# Minibinder design review: dynein light chain Tctex-type 1

Target, dynein light chain Tctex-type 1: MCRCSKCPPTSMLLVPVGLILPWRRETSFIVDEVSLIIKEAIENTIGGSAYQQNRVNHWSTSVVEATLSQLAKLEKPFKYIVTCVIMQKNGAGMHKASACFWDNSTDGSCTVRWENKTMYCIVSAFGLGI

Starting minibinder: MTKEELEEEVKILIRKYAKLINKAFGSGGPPPYFNISLDDLSEEELERLLKIMYKEYEKMKEEFQ

Co-folded model of the target and the binder:
Amino acid sequence: MCRCSKCPPTSMLLVPVGLILPWRRETSFIVDEVSLIIKEAIENTIGGSAYQQNRVNHWSTSVVEATLSQLAKLEKPFKYIVTCVIMQKNGAGMHKASACFWDNSTDGSCTVRWENKTMYCIVSAFGLGI
Amino acid sequence: MTKEELEEEVKILIRKYAKLINKAFGSGGPPPYFNISLDDLSEEELERLLKIMYKEYEKMKEEFQ
């Protein structure tokens, strides 16, 4: 008895050789992968920085562009809308989880809350299936 | 709704979203940056965007209560 992690339809020995399953591509909005993409975009753009008011507009644009670039590499049929806001910390800590959902249709959204010692960064990605 | 009315509803929702974030995390941040002009979306795409943005907004309101 063996449980292989990559055994969806093609590993079922009951499926005849040569059958092509037209819906093997994952086309849904996967919250966990979008969340990871967003977190990495934030870390790569501002992770080592302290808050600087004169850099915030550039940083926000860079985070959004990095997020969109990585979402595009998923090669899923979505139009993505990404928002970013960066705010200076005023002493209160924040560790609440992101608000994310996926509709039973293809559309979905994901919000990531990120922080370091001096600032918060909140990024939302909205996906419209096409 | 017309496309122009849908675009205005999205802008209103963006302002609500910014207010929610500012209330939860502090004040004085710039408005959120959007990567796309609403003119690039069809009427149908705007209706779908409004739907998912309202769902996200309502979930964030619950998280902040």
């Amino acid at each position: 008895m063996c449980r292989c992690s990559k055994c969806p339809p093609t590993s079922m020995l009951l499926v005849p050789v040569g059958l092509i399953l037209p819906w093997r591509r994952e086309t849904s909005f996967i919250v966990d992968e979008v969340s990871l993409i967003i977190k990495e975009a934030i870390e790569n753009t501002i992770g080592g920085s302290a808050y600087q008011q004169n850099r915030v507009n550039h940083w926000s644009t860079s985070v959004v562009e990095a997020t969109l670039s990585q979402l595009a590499k998923l090669e899923k049929p979505f139009k993505y809308i990404v928002t970013c806001v960066i705010m200076q910390k005023n002493g209160a800590g924040m560790h609440k989880a992101s608000a994310c959902f996926w509709d039973n249709s293809t559309d979905g959204s994901c919000t990531v809350r990120w922080e370091n010692k001096t600032m918060y960064c909140i990024v939302s990605a909205f996906g419209l299936g096409i | 709704m017309t496309k122009e009315e849908l675009e205005e509803e999205v802008k209103i929702l963006i302002r609500k979203y910014a207010k929610l974030i500012n209330k939860a995390f502090g004040s004085g941040g710039p408005p959120p940056y959007f990567n796309i002009s609403l003119d690039d979306l069809s009427e149908e795409e705007l209706e779908r965007l409004l739907k998912i943005m309202y769902k996200e907004y309502e979930k964030m309101k619950e998280e902040f209560q």

All structures and binding outcomes here are computed predictions, and none has been measured.

## Trial 1: positions 34 and 41

Two loop substitutions, F to M at position 34 and L to M at position 41, are predicted to be harmless but bring no gain. Binder M34 keeps the contact with target T83 and adds I81, while M41 only grazes target K79, I81 and L128. Flexible methionine seems an adequate stand-in at both sites. The starting design remains the baseline.

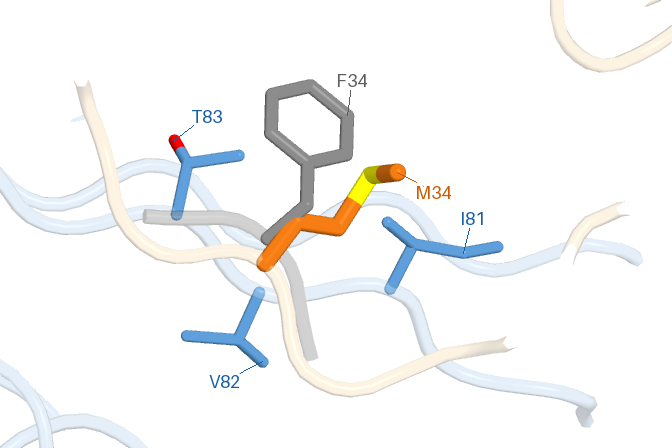
F to M at position 34 beside target I81, V82 and T83, with the old side chain gray, the new one orange and target residues blue. Only one of the repeated predictions is pictured each time, with dashes for its possible hydrogen bonds; the text counts only contacts that most of the models share.

## Trial 2: position 28

With G to K at loop position 28, predicted affinity is higher, and this design becomes the baseline. Neither residue makes a consistent contact with the target, so contacts do not explain the gain. Replacing glycine may restrict the loop's flexibility.

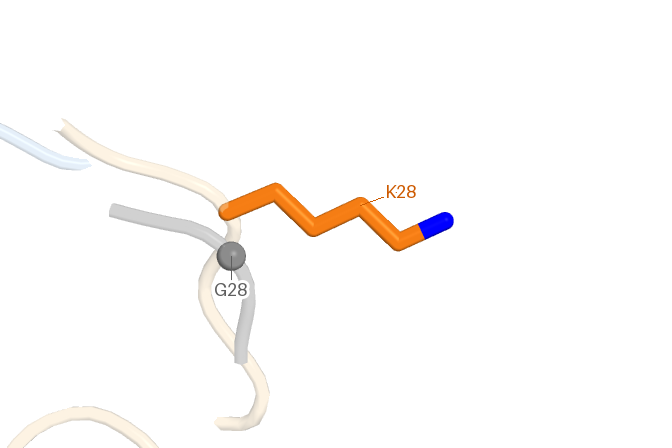
G to K at position 28, with no target residue near enough to be drawn.

## Trial 3: positions 32, 34 and 64

This trial combines P to H at position 32 in the strand, F to H at position 34 just beyond it, and F to L at position 64 in the second helix. It outperforms the baseline in silico, and all three substitutions carry forward.

The binder shifts on the target. Its H32 leaves target V85 for V56 and N57, hydrogen-bonds to S60 and pairs its backbone with I86. Binder H34 moves from target I81 and T83 to S60, T61 and V64, taking over the backbone bond to C84 first held by binder Y33. Binder K28 gains a backbone bond with target Q88, while L64 loses target R113. Proline lacks a backbone NH, so removing it plausibly allows fuller strand pairing, though no substitution is tested alone.

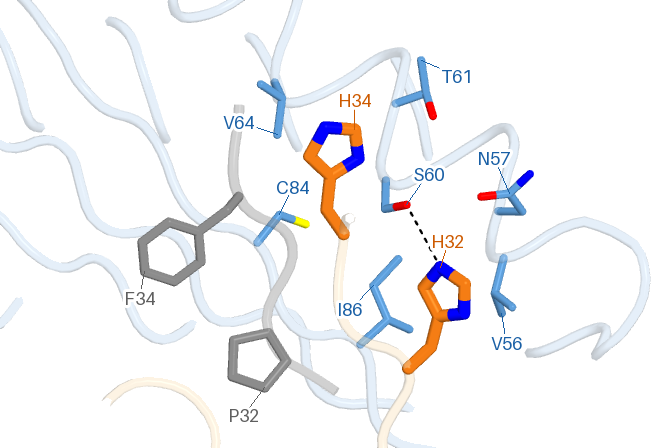
P to H at position 32 and F to H at position 34, with the old binder laid onto the new pose, near target V56, N57, S60, T61, V64, C84 and I86.

## Trial 4: positions 38, 59 and 60

L to F at loop position 38, with K to N at position 59 and M to I at position 60 in the second helix, is predicted to be harmful. Binder residue 38 stays off the interface, residue 59 keeps target W102, and residue 60 trades target R113 for C100 and T111. Binder A18 also loses target V85. Asparagine and isoleucine may suit the helix less well than the residues they replace. The baseline stands.

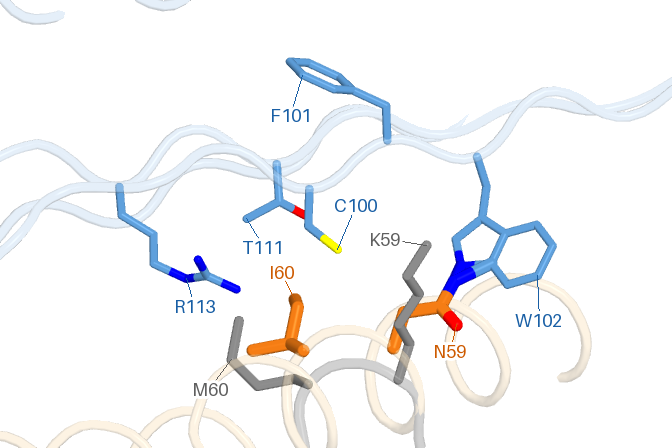
M to I at position 60 and K to N at position 59, near target C100, F101, W102, T111 and R113.

## Trial 5: position 63

Predicted affinity is lower with E to L at position 63, late in the second helix, so the baseline keeps E63. The glutamate only brushes target C100, W102 and R113, whereas leucine rests against F101 and binder K55 gains a salt bridge to target D103. These added contacts do not explain the decline. This peripheral site may prefer a polar side chain.

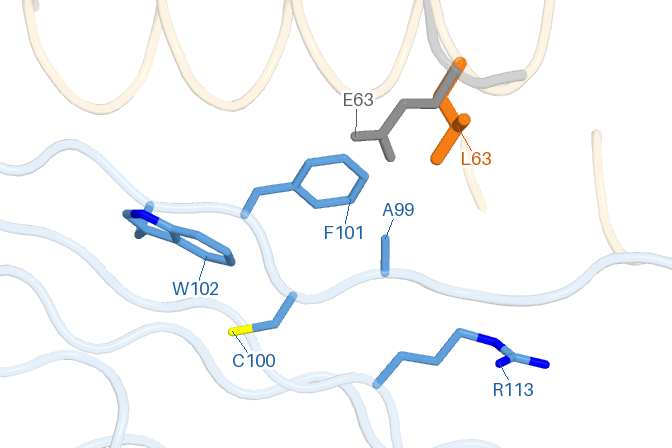
E to L at position 63, near target C100, F101, W102 and R113.

## Trial 6: positions 32, 52 and 59

H to D at strand position 32, with I to A at position 52 and K to R at position 59 in the second helix, leaves predicted affinity about level. The baseline is unchanged. Binder D32 retains target V56, N57 and the backbone pairing with I86, but swaps the S60 hydrogen bond for one to the N57 backbone. Binder A52 moves from target D107, G108 and S109 to F126, and R59 loses target W102. The preserved pairing may matter more than the histidine ring.

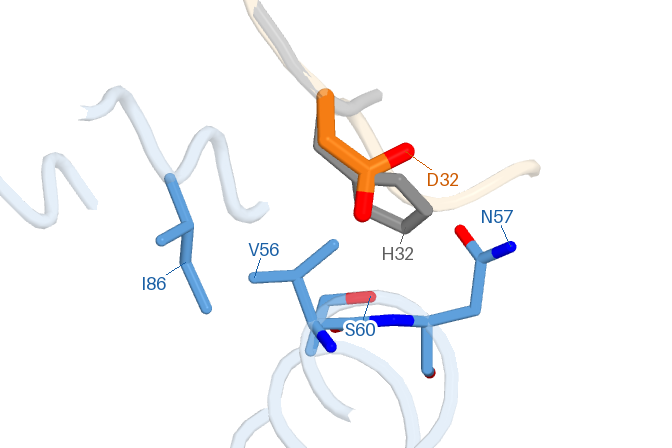
H to D at position 32, near target V56, N57, S60 and I86.

## Trial 7: positions 21 and 52

I to W at position 21 in the first helix and I to T at position 52 in the second are together predicted to be helpful, giving a new baseline. Binder W21 adds target V85 to the existing contacts with M87 and I122, a hydrophobic patch that should suit a broad ring. Binder T52 sits more loosely by target D107, G108 and S109, where a small polar group may be less costly than isoleucine. Either could supply the gain.

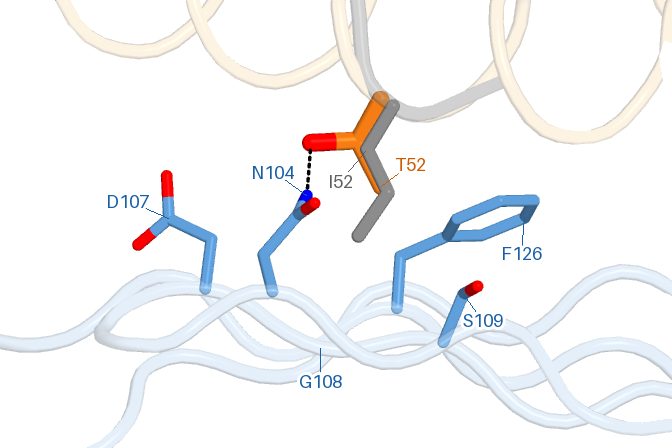
I to T at position 52, near target D107, G108, S109 and F126.

## Trial 8: positions 34, 38 and 48

The design with H to S at position 34 and L to V at position 38, both in the loop after the strand, and R to V at position 48 in the second helix underperforms badly in silico. It is set aside.

The binder cannot be placed reliably, so only the old contacts are informative. Binder H34 lies against target T61 and V64, R48 forms a salt bridge with target D107, and L38 hardly reaches the target. Serine is probably too small to replace the ring, and valine cannot form the bridge.

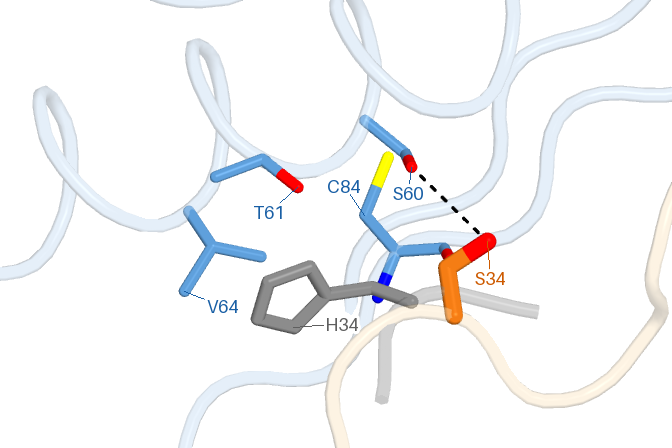
H to S at position 34, near target S60, T61, V64 and C84.

## Trial 9: positions 28, 31 and 64

Predicted affinity is much lower with K to E at loop position 28, P to Y at strand position 31 and L to Y at position 64 in the second helix. Binder E28 hydrogen-bonds to target N90 but gives up the backbone bond with Q88. Binder Y31 adds target V85 to M87, Y64 remains marginal, and H32 loses its bond to target S60. Disturbed pairing at the start of the strand is one possible cause. None of these substitutions is kept.

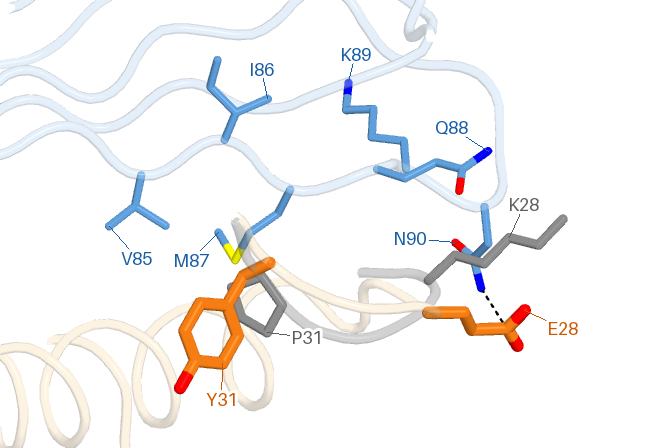
K to E at position 28 and P to Y at position 31, near target V85, M87, Q88 and N90.

## Trial 10: positions 31, 33 and 57

P to V at position 31 and Y to V at position 33, both in the strand, join Y to F at position 57 in the second helix. The combination outperforms the baseline in silico and replaces it.

Binder V31 holds the contact with target M87, V33 loosens against target V85, and F57 reaches target F126, which the tyrosine does not. The backbone bond to target Q88 passes from binder K28 to P30, and binder N22 replaces W21 against target M87. Valine favors strands and phenylalanine suits an aromatic neighbor, so both effects may contribute.

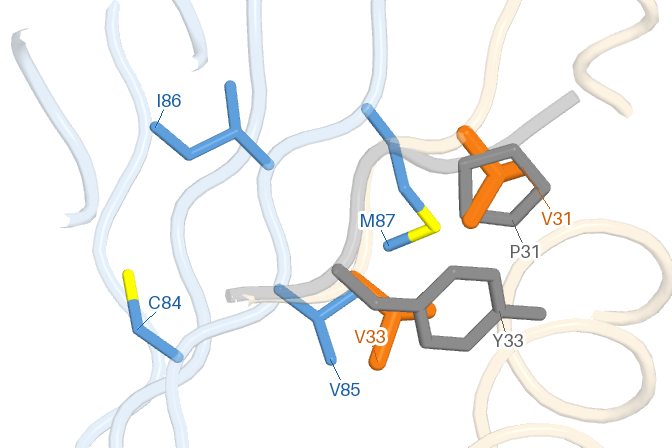
P to V at position 31 and Y to V at position 33, near target C84, V85, I86 and M87.

## Trial 11: positions 18, 36 and 57

A to W at position 18 in the first helix, I to V at loop position 36 and F to I at position 57 in the second helix are predicted to be very harmful together. Binder W18 still meets target V85 and V36 stays marginal, but I57 loses target F126. Binder S27 and P30 also lose their bonds to target Q88. Tryptophan may crowd a space that fits alanine, and isoleucine may lack the necessary reach. The baseline holds.

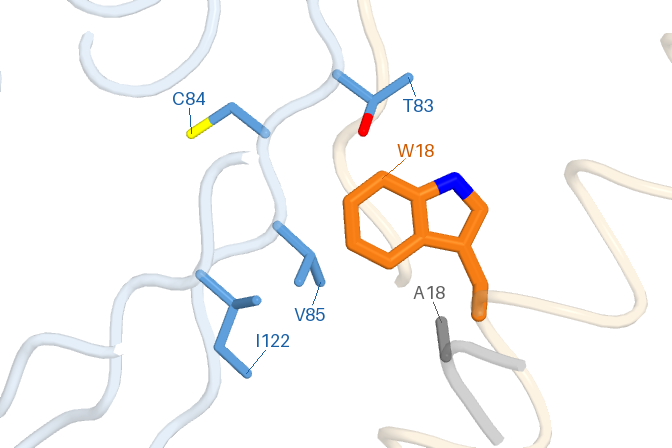
A to W at position 18, near target T83, C84, V85 and I122.

## Trial 12: positions 30, 31 and 34

Three substitutions in and around the strand, P to H at position 30, V to L at position 31 and H to Y at position 34, sharply lower predicted affinity and are dropped. The binder shifts: H30 loses target Q88, L31 loses target M87, and Y34 keeps only target V64, without the bonds to S60 and C84. The larger side chains may push the strand out of alignment.

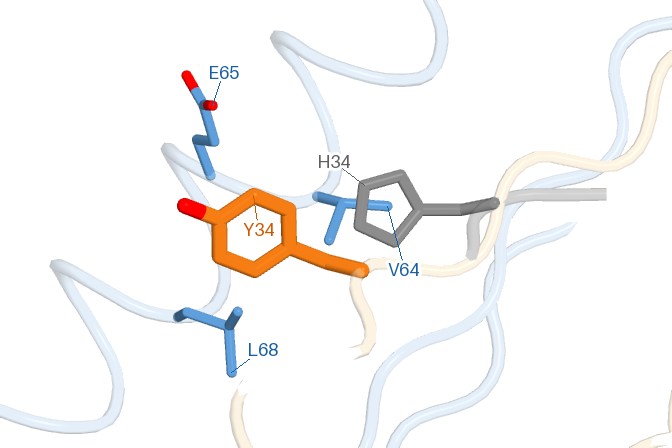
H to Y at position 34, with the old binder laid onto the new pose, near target V64, E65 and L68.

## Trial 13: positions 32 and 60

With H to T at strand position 32 and M to W at position 60 in the second helix, the design underperforms by a wide margin in silico, and the baseline stays. Binder T32 keeps its pairing with target I86, but both it and H34 lose their bonds to target S60, and binder P30 loses target Q88. Binder W60 exchanges target F101 and I122 for T111 while keeping R113. Position 32 also loses the S60 bond in trial 6 without predicted harm, so the rigid tryptophan may share responsibility.

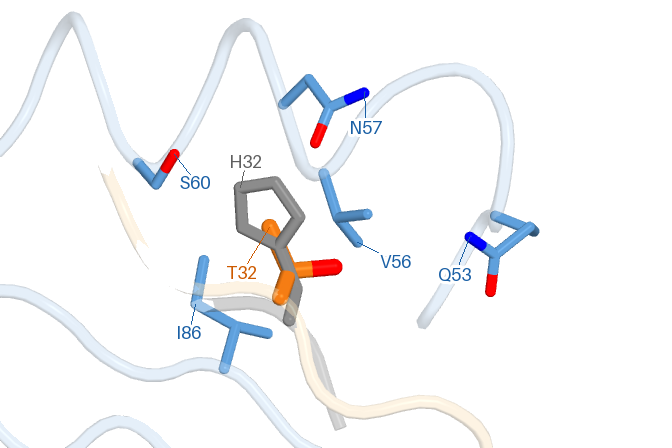
H to T at position 32, near target V56, N57, S60 and I86.

## Trial 14: positions 36 and 41

I to V at position 36 and L to R at position 41, both in the loop before the second helix, are predicted to be strongly harmful and are not retained. Binder L41 nestles against target K79, I81 and L128. Arginine bonds to the target Y80 backbone, but abandons I81 and L128 and brings positive charge close to K79. Repulsion and lost hydrophobic contact probably contribute. Binder V36 does contact target I81, yet it also features in trial 11 and cannot be cleared.

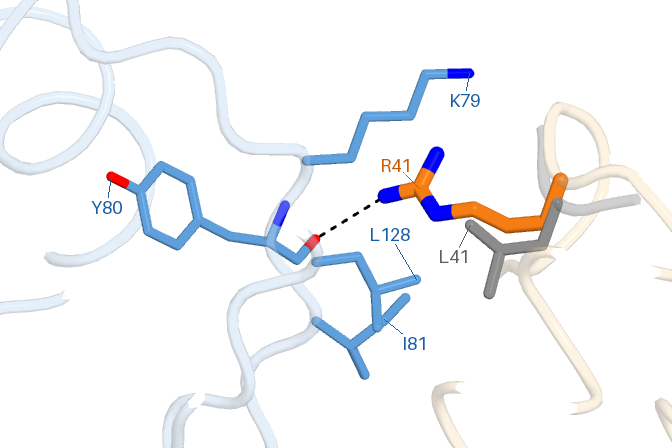
L to R at position 41, near target K79, Y80, I81 and L128.

## Trial 15: positions 49, 56 and 64

Predicted affinity falls far below the baseline's with L to F at position 49, E to D at position 56 and L to E at position 64, all in the second helix. Binder F49 keeps target I81, F126 and L128. Binder D56 loses the hydrogen bonds to target S109 and T111, suggesting that aspartate is too short despite its matching charge. Binder E64 loses target R113, and P30 loses target Q88. The baseline is kept.

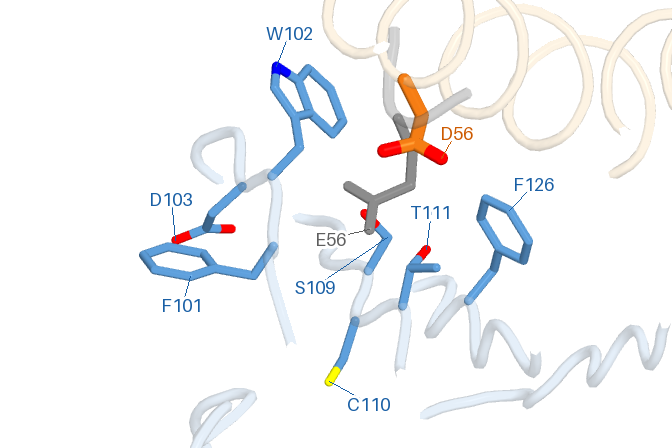
E to D at position 56, near target W102, S109, T111 and F126.

## Trial 16: positions 22 and 63

N to D at position 22 in the first helix and E to F at position 63 in the second underperform in silico, leaving the baseline in place. Binder D22 draws away from target M87, perhaps because charge suits that nonpolar neighbor poorly. Binder F63 loses the contact that E63 now makes with target F101. As in trial 5, a hydrophobic residue here accompanies a decline.

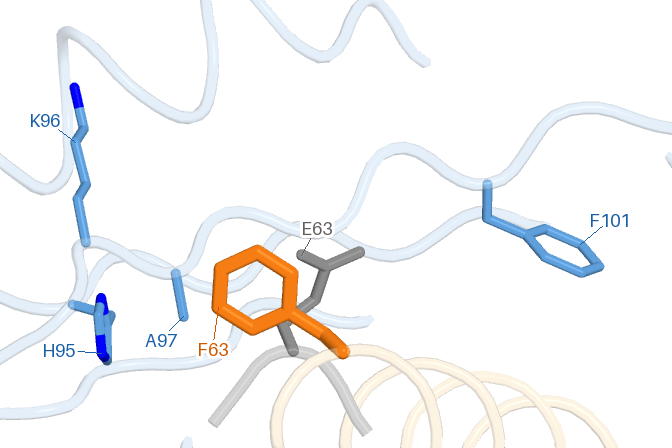
E to F at position 63, near target H95, K96, A97 and F101.

## Trial 17: position 14

On its own, I to M at position 14 in the first helix is predicted to be harmful, so I14 stays. Both side chains lie against target T83, and contacts leave the result unexplained. The stiffer, branched isoleucine may fit this spot better.

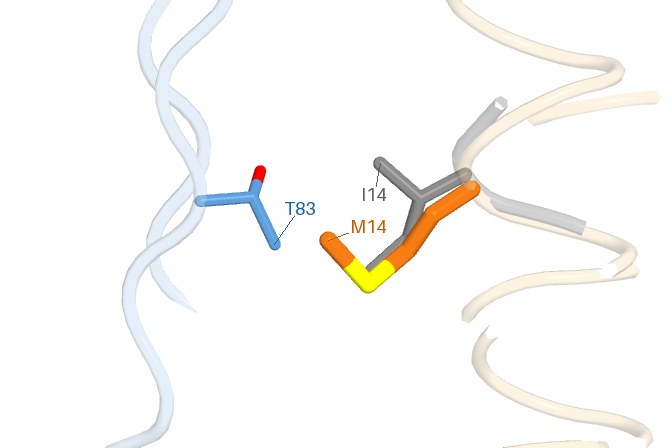
I to M at position 14, beside target T83.

## Trial 18: positions 18, 40 and 48

A to E at position 18 in the first helix, D to N at loop position 40 and R to E at position 48 in the second helix give much lower predicted affinity. Binder E18 loses target V85, while N40 preserves the backbone bond to target K79. Binder E48 still bonds to the target G129 backbone but forfeits the salt bridge with D107. Charge facing a valine and the reversed charge at position 48 are both plausible costs. None carries forward.

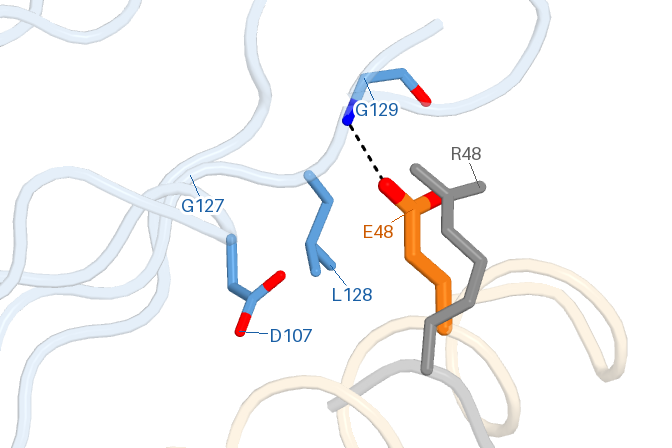
R to E at position 48, near target D107, L128 and G129.

## The final design

The best design is the baseline from trial 10, which carries the substitutions of trials 2, 3, 7 and 10. It far outperforms the start in silico, and its interface is predicted with confidence.

Final sequence: MTKEELEEEVKILIRKYAKLWNKAFGSKGPVHVHNISLDDLSEEELERLLKTMYKEFEKMKEELQ

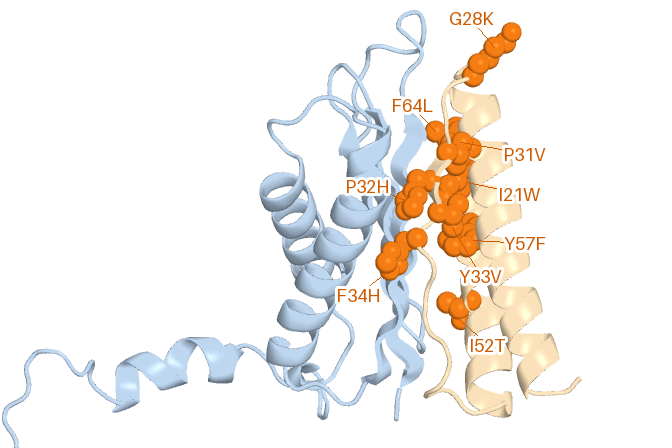
The final complex, with the target pale blue, the binder pale orange and side chains that differ from the start as orange spheres.

## What this target wants

The predictions favor a binder strand whose positions 30, 32 and 34 pair backbone to backbone with target Q88, I86 and C84. Histidines at binder positions 32 and 34 reach target S60 and its helix, with valines favored at 31 and 33. Position 32 tolerates aspartate in one combination, whereas designs replacing H34 with serine or tyrosine fare much worse.

Along the binder's first helix, they favor isoleucine at 14 against target T83, a small residue at 18 against target V85, and aromatics at 21 and 25 by target I122. Binder L41 and L49 cover target I81 and L128, while M53 and F57 meet target F126, and flexible M60 spans target F101, R113 and I122. The favored polar anchors are binder E45 with target K79, binder R48 with target D107, and a full-length glutamate at binder position 56 with target S109 and T111.

The predictions argue against positive charge at binder position 41, bulk or charge at 18, loss of the arginine at 48, shortening at 56 and hydrophobic residues at 63. Most of these preferences are inferred from combined substitutions. Only the gain from K28 and the losses from M14 and L63 come from single substitutions, and contacts explain none of those.